# Designing a nanobody against orotate phosphoribosyltransferase

The target was orotate phosphoribosyltransferase, an enzyme of pyrimidine biosynthesis, from unclassified Eubacteriales. The site combined an N-terminal helix and nearby strands with a loop-rich stretch near the C-terminus.

Target sequence: MTKQEIESVFTETGVMKEGHFKLKSGKHSPVYFNAKAIQQYPMKLNKFIDAWLEMLKEKVDINKIDRVVGPAEGGIALAYSLAEKIGKDRNRECLMAYTSKDKETGMMQLRKNFDLPSNENIVVVEDVITTGGSVQQTIDSLSEKNANIIAVCLMVDRTGGAVKFEGENIALYTTEAITYESDNCPLCNQNLPLTAMSNNAKK

Starting nanobody (VHH) sequence: QVQLAESGGGLVQPGGSLRLSCSASGGDFELNLMGWYRQAPGKQRELVASIFAFSGGKTNYADSVKGRFTISRDNVEKRVYLEMNNLKPEDTAVYYCNALEGSTEYWGQGTQVTVSS

In silico complex, binder last:
Amino acid sequence: MTKQEIESVFTETGVMKEGHFKLKSGKHSPVYFNAKAIQQYPMKLNKFIDAWLEMLKEKVDINKIDRVVGPAEGGIALAYSLAEKIGKDRNRECLMAYTSKDKETGMMQLRKNFDLPSNENIVVVEDVITTGGSVQQTIDSLSEKNANIIAVCLMVDRTGGAVKFEGENIALYTTEAITYESDNCPLCNQNLPLTAMSNNAKK
Amino acid sequence: QVQLAESGGGLVQPGGSLRLSCSASGGDFELNLMGWYRQAPGKQRELVASIFAFSGGKTNYADSVKGRFTISRDNVEKRVYLEMNNLKPEDTAVYYCNALEGSTEYWGQGTQVTVSS
């Protein structure tokens, strides 16, 4: 997929919006990402999953992958879809699991009802990273099972590629955050309505 | 690092038309917002129109120009245009090209538009 093809899908699905946004930090931005919006469009999402599979086949031995894991909630559908496509491509099941936020620690952890063997070869997936914290916490949770992280697949990397993880790092769309201080914002000078994003899924 | 150059200003009679053009050079030219401001003598600079980079370019217009002015952009040629129709004496001003590249705002030098009989 080209950058332009990705951007077209993002605007059509509402993954990426242009406007005048007030972020949770109080800063303003001309761009807002809601990566979960892609999940409403299974056929469009499948194009991104196919792109990941093609890049994985170039960089790793997909026959060695035991499981795809992603942090909830954004990573659940991605992990399922990629695991299914790997399994179909090689004609042999690829397993799936996900981490979720533990209420006591606040950290992403593998749920106890997933019975993972030790020493699995794992691909980690995520819809968007801003700091990479959820992905790293997922990797850390998997280390308790001596997991070998073969690759990390990202739909959107908002760090400009500054954050790297164990294994092959695959990002379909890389960008940097664009923010303005609320008292020095050129968008305010345009009389564009300010949309508050306090109800963002990443609150 | 981004440089903006306006052209197409001039003298026109009321009801006439002009097309302003702005070319951008330097930088990466992944501009998230481009537009036009104007400043009449003794007045504050005001937005005329702006256009975003994606989705066919979401546009915003000042109420005083809606229906008369049309903004467009060409991301390949790195240009933004302002088609001005049915011009009025109150449209007389210096028109400035404006662009945002990331967190940085850039301005052109301006082009004079004069609407008088």

All structures and outcomes here came from computed predictions, not measurements. Numbering is sequential along each chain, without an antibody scheme, and residues belong to the binder unless marked as the target's. Each design was built from and compared with the parent sequence, meaning the best design so far.

In the starting model, CDR2 lay against the target's N-terminal region, and CDR3 reached target Thr179, Tyr180 and Pro186. Leu33, Tyr37, Leu47 and Ser50 surrounded target Gln190.

## 1. Position 105

Glu105 to Tyr, in CDR3, ranked lower than the parent sequence. The glutamate had only grazed target Pro186, and the new design could not be placed reliably, so the contacts did not explain the loss.

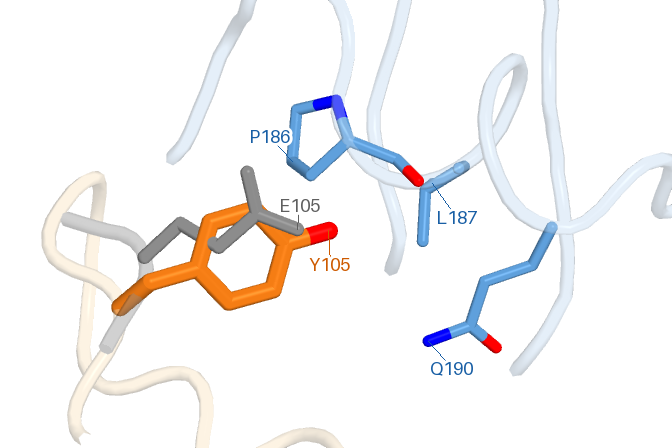
Glu105 to Tyr near target Pro186, Leu187 and Gln190, with the old side chain gray, the new one orange and target residues blue. Dashes in these pictures mark polar contacts in a single prediction; a bond that most other predictions lack is treated as absent in the text.

## 2. Positions 50, 54 and 55

Ser50 to Gly, Phe54 to Glu and Ser55 to Thr, all in CDR2, were predicted to diminish binding greatly. Ser50 had hydrogen-bonded to target Gln190 and Ser55 to target Thr11, while Phe54 had rested on target Glu7, Met16 and Glu18. No dependable pose emerged. Plausible causes were the missing hydroxyl at position 50 and a negative charge placed beside the target's glutamates.

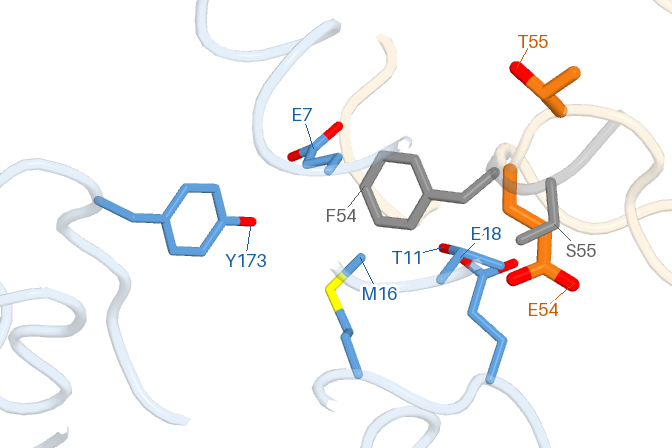
Phe54 to Glu and Ser55 to Thr, with target Glu7, Thr11, Met16 and Glu18.

## 3. Positions 32, 50, 52 and 100

Asn32 to Met, Ser50 to Gln, Phe52 to Thr and Leu100 to Met together ranked far lower. In the parent sequence, Phe52 covered target Glu18, Gly19 and Leu192, and Leu100 in CDR3 met target Pro186. Threonine probably could not replace the broad ring, and glutamine may have crowded target Gln190, but the new pose was too uncertain to tell.

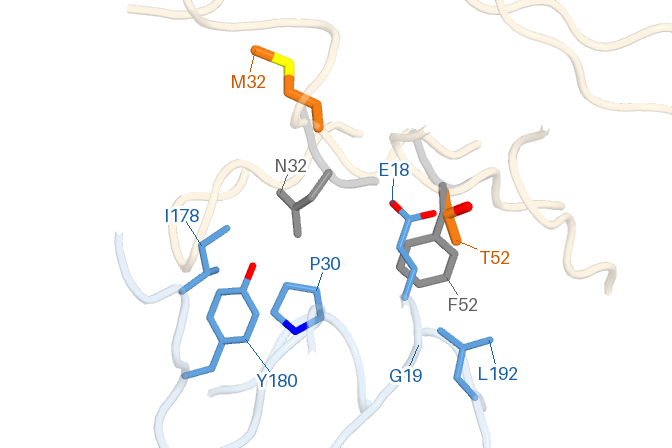
Phe52 to Thr and Asn32 to Met, overlaid on the parent pose, with target Glu18, Gly19, Pro30 and Leu192.

## 4. Position 50

Ser50 to Thr alone made the modelled interaction weaker. Threonine retains a hydroxyl like the one that had bonded to target Gln190, but adds a methyl group. The result suggested limited room here, although no trustworthy pose confirmed it.

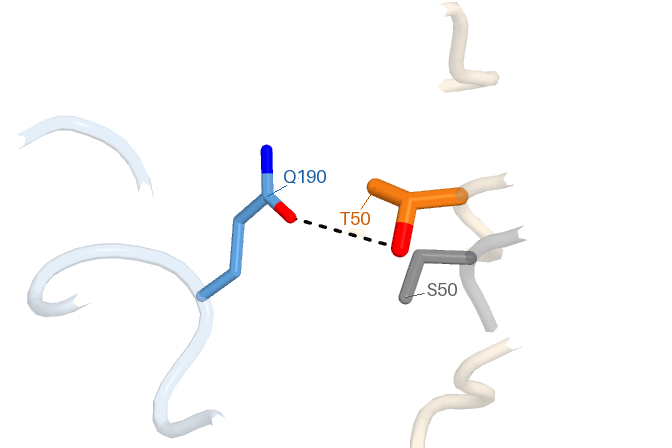
Ser50 to Thr beside target Gln190.

## 5. Positions 32, 52, 55 and 102

Asn32 to Asp, Phe52 to Arg, Ser55 to Ile and Gly102 to Ser were predicted to be severely damaging. They removed the ring at position 52 and the hydroxyl that had bonded to target Thr11. Gly102 had made a backbone hydrogen bond to target Tyr180, which may have needed glycine's flexibility. The new contacts could not be established.

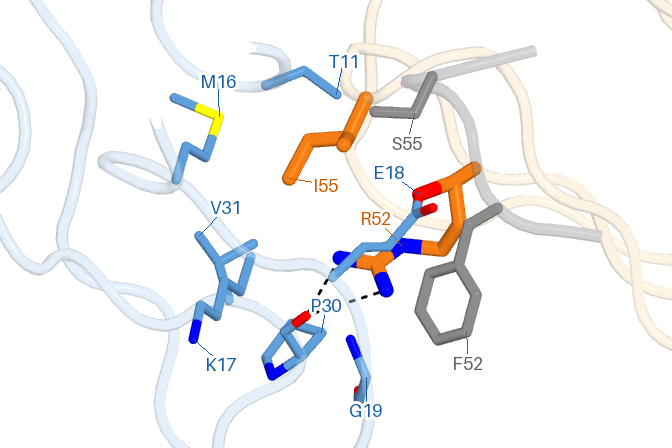
Phe52 to Arg and Ser55 to Ile, with target Thr11, Met16, Glu18 and Gly19.

## 6. Positions 32, 33 and 52

With Asn32 to Phe, Leu33 to Asp and Phe52 to Lys, the design was predicted to bind much more weakly. In CDR1, Asn32 had only skimmed the target, whereas Leu33 had leaned on target Gln190. The pose became uncertain, perhaps because charged groups, which are costly to bury, replaced hydrophobic contacts at positions 33 and 52.

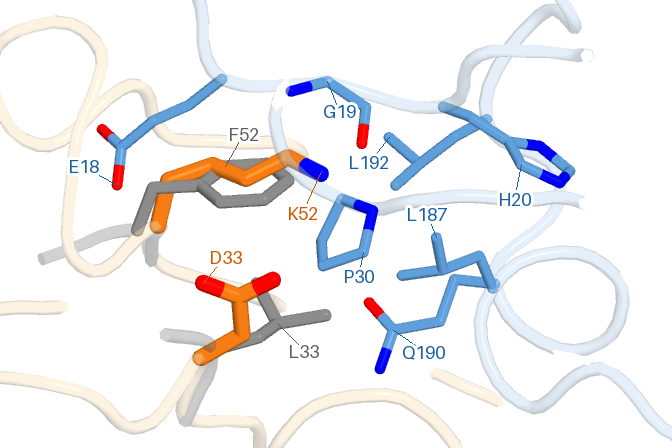
Phe52 to Lys and Leu33 to Asp, overlaid on the parent pose, with target Glu18, Gly19, Gln190 and Leu192.

## 7. Positions 54, 100 and 103

Phe54 to Tyr, Leu100 to Asp and Ser103 to Leu ranked far lower, with no reliable placement. Aspartate was probably a poor substitute for leucine against the nonpolar ring of target Pro186. Leu103 also lacked the hydroxyl with which serine could bond to the backbone of target Thr179.

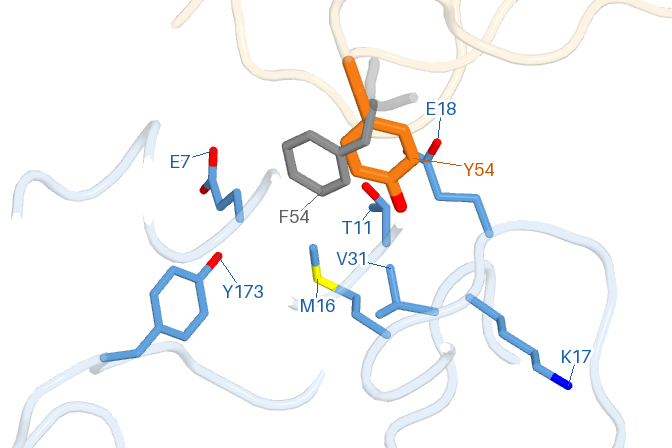
Phe54 to Tyr, overlaid on the parent pose, with target Glu7, Met16 and Glu18.

## 8. Positions 30, 33, 54 and 103

After Glu30 to His, Leu33 to Val, Phe54 to His and Ser103 to Asp, the modelled interaction became much weaker. Glu30 in CDR1 had made no lasting contact. Valine offered less reach toward target Gln190, and histidine a more polar face to target Met16, but without a credible pose the cause remained open.

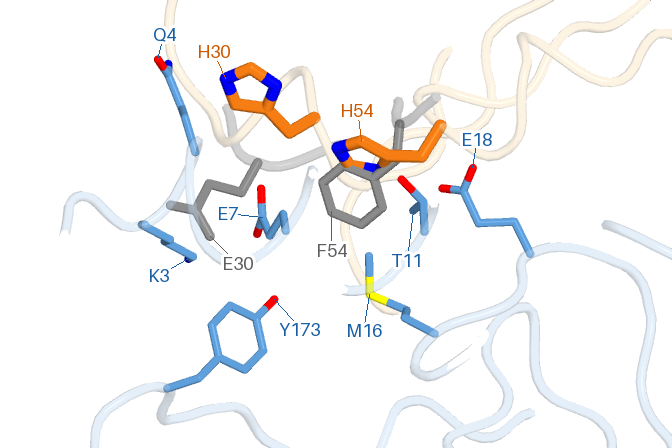
Phe54 to His and Glu30 to His, with target Lys3, Glu7, Met16 and Glu18.

## 9. Positions 52, 54 and 55

Phe52 to Leu, Phe54 to Arg and Ser55 to Gln were predicted to diminish binding sharply. CDR2 lost its aromatic rings around target Glu18 and its short hydrogen-bonding side chain at target Thr11. Arginine might have suited the acidic surroundings, but the combined edits and unresolved pose hid its own effect.

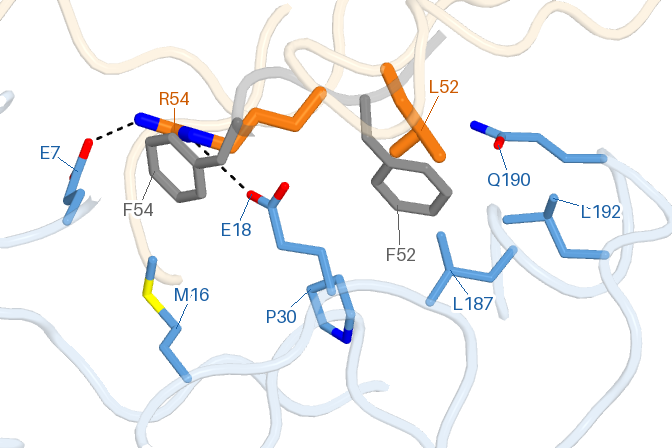
Phe54 to Arg and Phe52 to Leu, with target Glu7, Met16, Glu18 and Leu192.

## 10. Positions 30, 52, 54 and 103

The design carrying Glu30 to Val, Phe52 to Leu, Phe54 to Leu and Ser103 to Glu ranked far lower. Its placement was unreliable. Leu52 may have covered target Gly19 and Leu192 less well than a flat ring, and glutamate could not donate a side-chain hydrogen bond to the backbone of target Thr179.

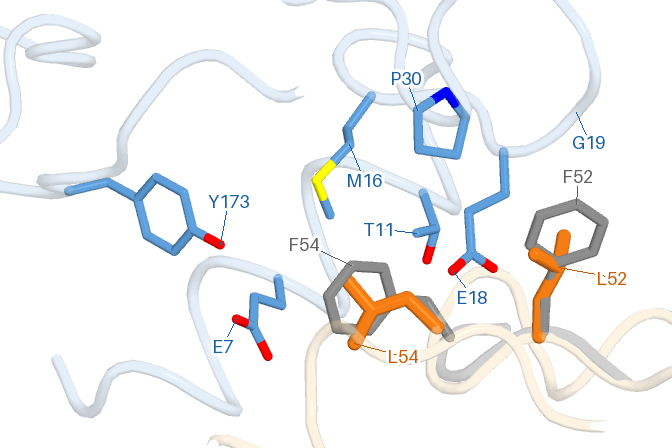
Phe54 to Leu and Phe52 to Leu, overlaid on the parent pose, with target Glu7, Met16, Glu18 and Gly19.

## 11. Position 98

Asn98 to Trp, at the base of CDR3, was predicted to be tolerated, ranking about the same. The large indole turned a glancing contact with target Gln190 into packing, without evident benefit. The starting design remained the parent sequence.

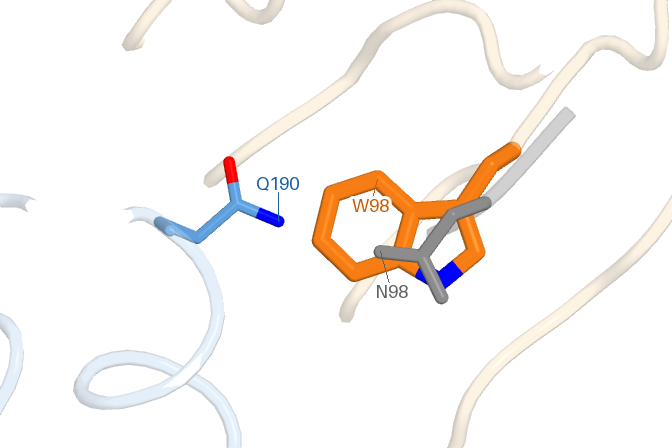
Asn98 to Trp beside target Gln190.

## 12. Positions 28, 54, 56 and 101

Asp28 to Thr, Phe54 to Leu, Gly56 to Ser and Glu101 to Tyr were predicted to boost binding, and all entered the parent sequence. Leu54 kept the packing on target Met16 and Glu18 and the backbone hydrogen bond to the latter, while exchanging target Glu7 for Thr11. An aromatic ring was therefore not essential here.

Ser56 brushed target Glu18, and positions 28 in CDR1 and 101 in CDR3 made no stable contact before or after. Removing their negative charges may have helped near an acidic site, but no single edit could be credited.

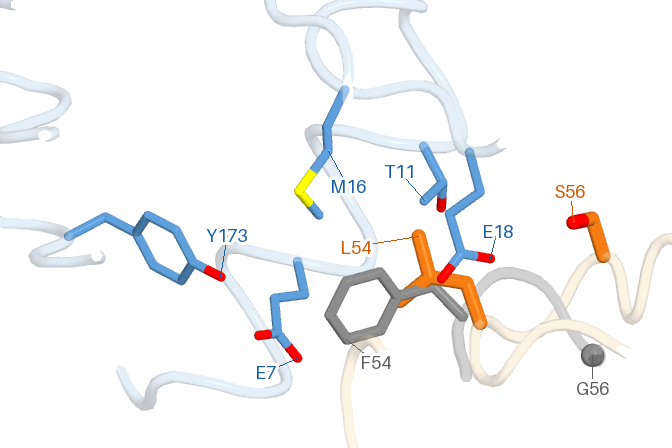
Phe54 to Leu and Gly56 to Ser, with target Glu7, Thr11, Met16 and Glu18.

## 13. Position 54

Leu54 to Lys made the modelled interaction stronger and was carried forward. Lysine preserved the contacts with target Met16 and Glu18, including the backbone hydrogen bond, and reached target Glu7 and Val31 in place of Thr11. Its long chain probably supplied packing while its charge complemented the glutamates, although no salt bridge was seen.

Elsewhere, Glu30 settled against target Thr175, Ser55 bonded to the backbone of target Glu7, and Ser56 gained a backbone hydrogen bond to target Glu18.

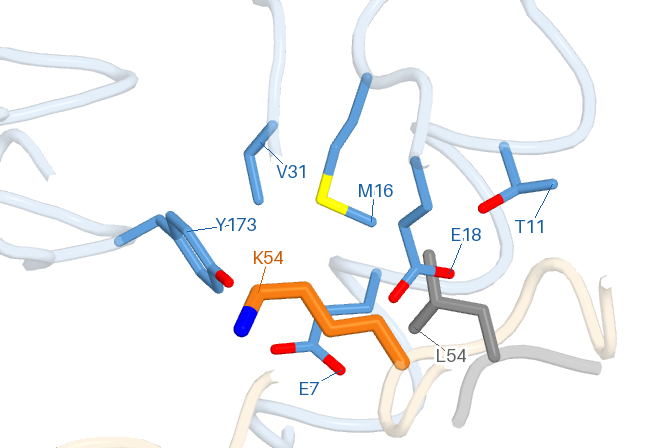
Leu54 to Lys, with target Glu7, Met16, Glu18 and Val31.

## 14. Positions 29, 50, 54 and 55

Phe29 to Trp, Ser50 to Pro, Lys54 to Leu and Ser55 to Gly ranked lower and were dropped. The pose shifted. Trp29 in CDR1 lost phenylalanine's contact with target Glu176, Pro50 lost the hydrogen bond to target Gln190, and Leu54 undid the preceding edit.

Gly55 gave up serine's bonds to target Glu7 and Thr11, while Glu30 and Asn32 lost their hold on target Thr175 and Pro30, respectively. New backbone hydrogen bonds from Ala53 and Gly55 to target Glu18 apparently did not compensate.

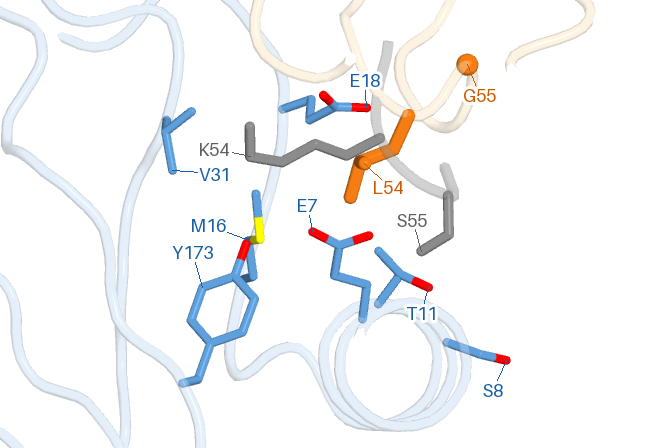
Lys54 to Leu and Ser55 to Gly, with target Glu7, Thr11, Met16 and Glu18.

## 15. Positions 29, 55 and 103

Phe29 to Ser, Ser55 to Ala and Ser103 to Asn were predicted to be advantageous and joined the parent sequence. Ala55 replaced serine's hydrogen bonds to target Glu7 and Thr11 with packing against both, and made a backbone hydrogen bond to target Glu18. Ser103 had by then only faint contacts, and the longer asparagine restored the bond to the backbone of target Thr179. Either change may have helped. Ser29 lost the contact with target Glu176, which thus appeared dispensable.

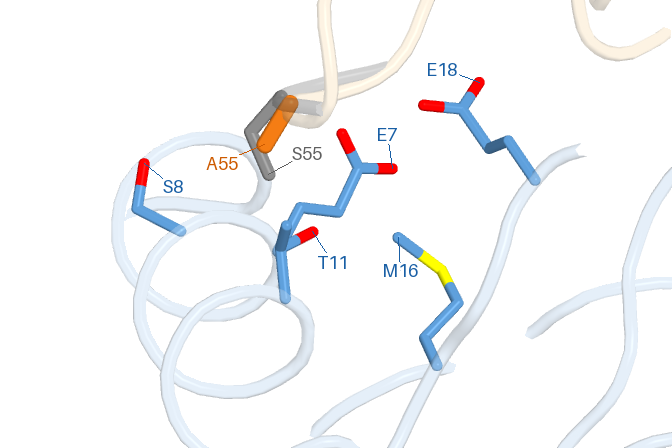
Ser55 to Ala, with target Glu7, Thr11 and Glu18.

## 16. Position 55

With Ala55 to Gly alone, the design was predicted to bind far more weakly, so alanine stayed. Glycine made only marginal contact with target Thr11, Met16 and Glu18. Neighbouring Lys54 lost its packing on target Glu7 and Glu18 and its backbone hydrogen bond, although Lys58 gained packing and a backbone bond with target Glu18. The alanine methyl probably both filled space and restrained the loop.

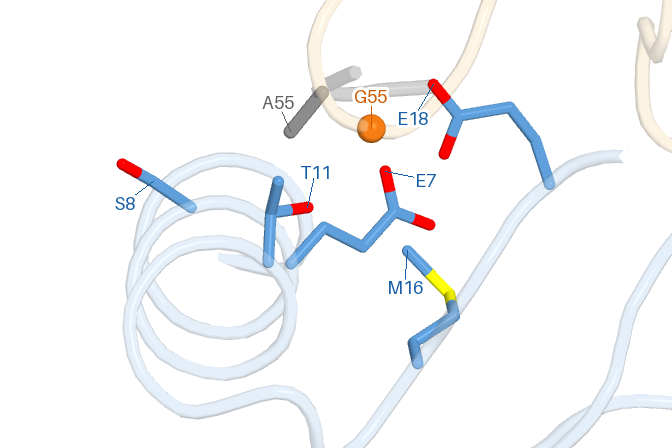
Ala55 to Gly, with target Glu7, Thr11, Met16 and Glu18.

## 17. Positions 33, 50 and 103

Leu33 to Phe, Ser50 to Leu and Asn103 to Gly ranked far lower and were not kept. Phe33 reached target Leu187 as well as Gln190, Leu50 replaced the hydrogen bond to target Gln190 with packing, and Gly103 bonded through its backbone to target Tyr180 instead of Thr179.

Meanwhile, Asn32 lost its packing on target Pro30, and target Glu18 lost the Ala55 hydrogen bond and Ser56 packing. Extra bulk around target Gln190 may have unsettled the adjacent loops.

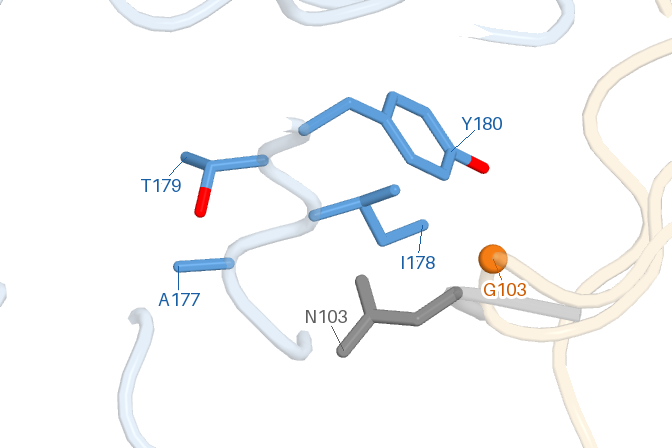
Asn103 to Gly, with target Ile178, Thr179 and Tyr180.

## The best design

Design 15 was the best overall and ranked far higher than the start, with a moderately confident predicted interface. It carried Asp28 to Thr, Phe29 to Ser, Phe54 to Lys, Ser55 to Ala, Gly56 to Ser, Glu101 to Tyr and Ser103 to Asn.

Final sequence: QVQLAESGGGLVQPGGSLRLSCSASGGTSELNLMGWYRQAPGKQRELVASIFAKASGKTNYADSVKGRFTISRDNVEKRVYLEMNNLKPEDTAVYYCNALYGNTEYWGQGTQVTVSS

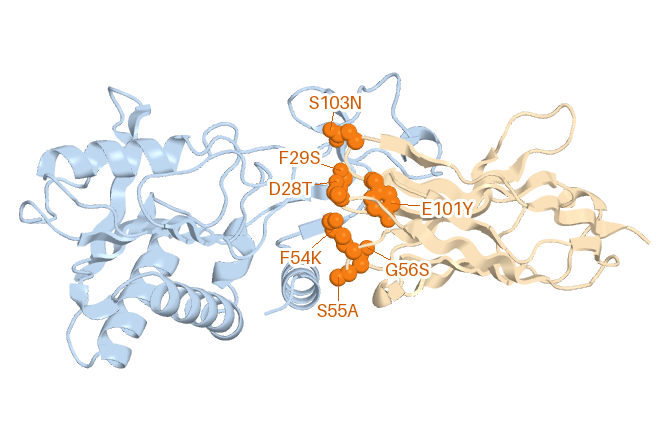
The final complex, with the target pale blue, the binder pale orange and side chains that differ from the start as orange spheres.

## What this target wants from a binder

The predictions favored a CDR2 whose backbone at positions 54 to 56 hydrogen-bonded to target Glu18. Long, positively charged lysine outranked leucine at position 54, and alanine far outranked glycine at 55, each in a single-edit comparison. Aromatic Phe52 bridged target Glu18, Gly19 and Leu192. Every design replacing it ranked far lower, though always with other edits present.

Around target Gln190, the favored arrangement was small, polar Ser50 and hydrogen-bonding Tyr37, flanked by hydrophobic Leu33 and Leu47. In CDR3, it was nonpolar Leu100 on target Pro186, Gly102 bonded to target Tyr180 and polar Asn103 at target Thr179. Glu30 added a salt bridge to target Lys3 and a hydrogen bond to target Thr175, while framework Asn60 and Tyr61 met target Leu192 and Asn191, respectively.

The predictions argued against replacing Ser50, even with threonine, and against glycine at 55 or tyrosine at 105. Less directly, they disfavored charges at hydrophobic positions 33, 52 and 100, and an acidic side chain at 54.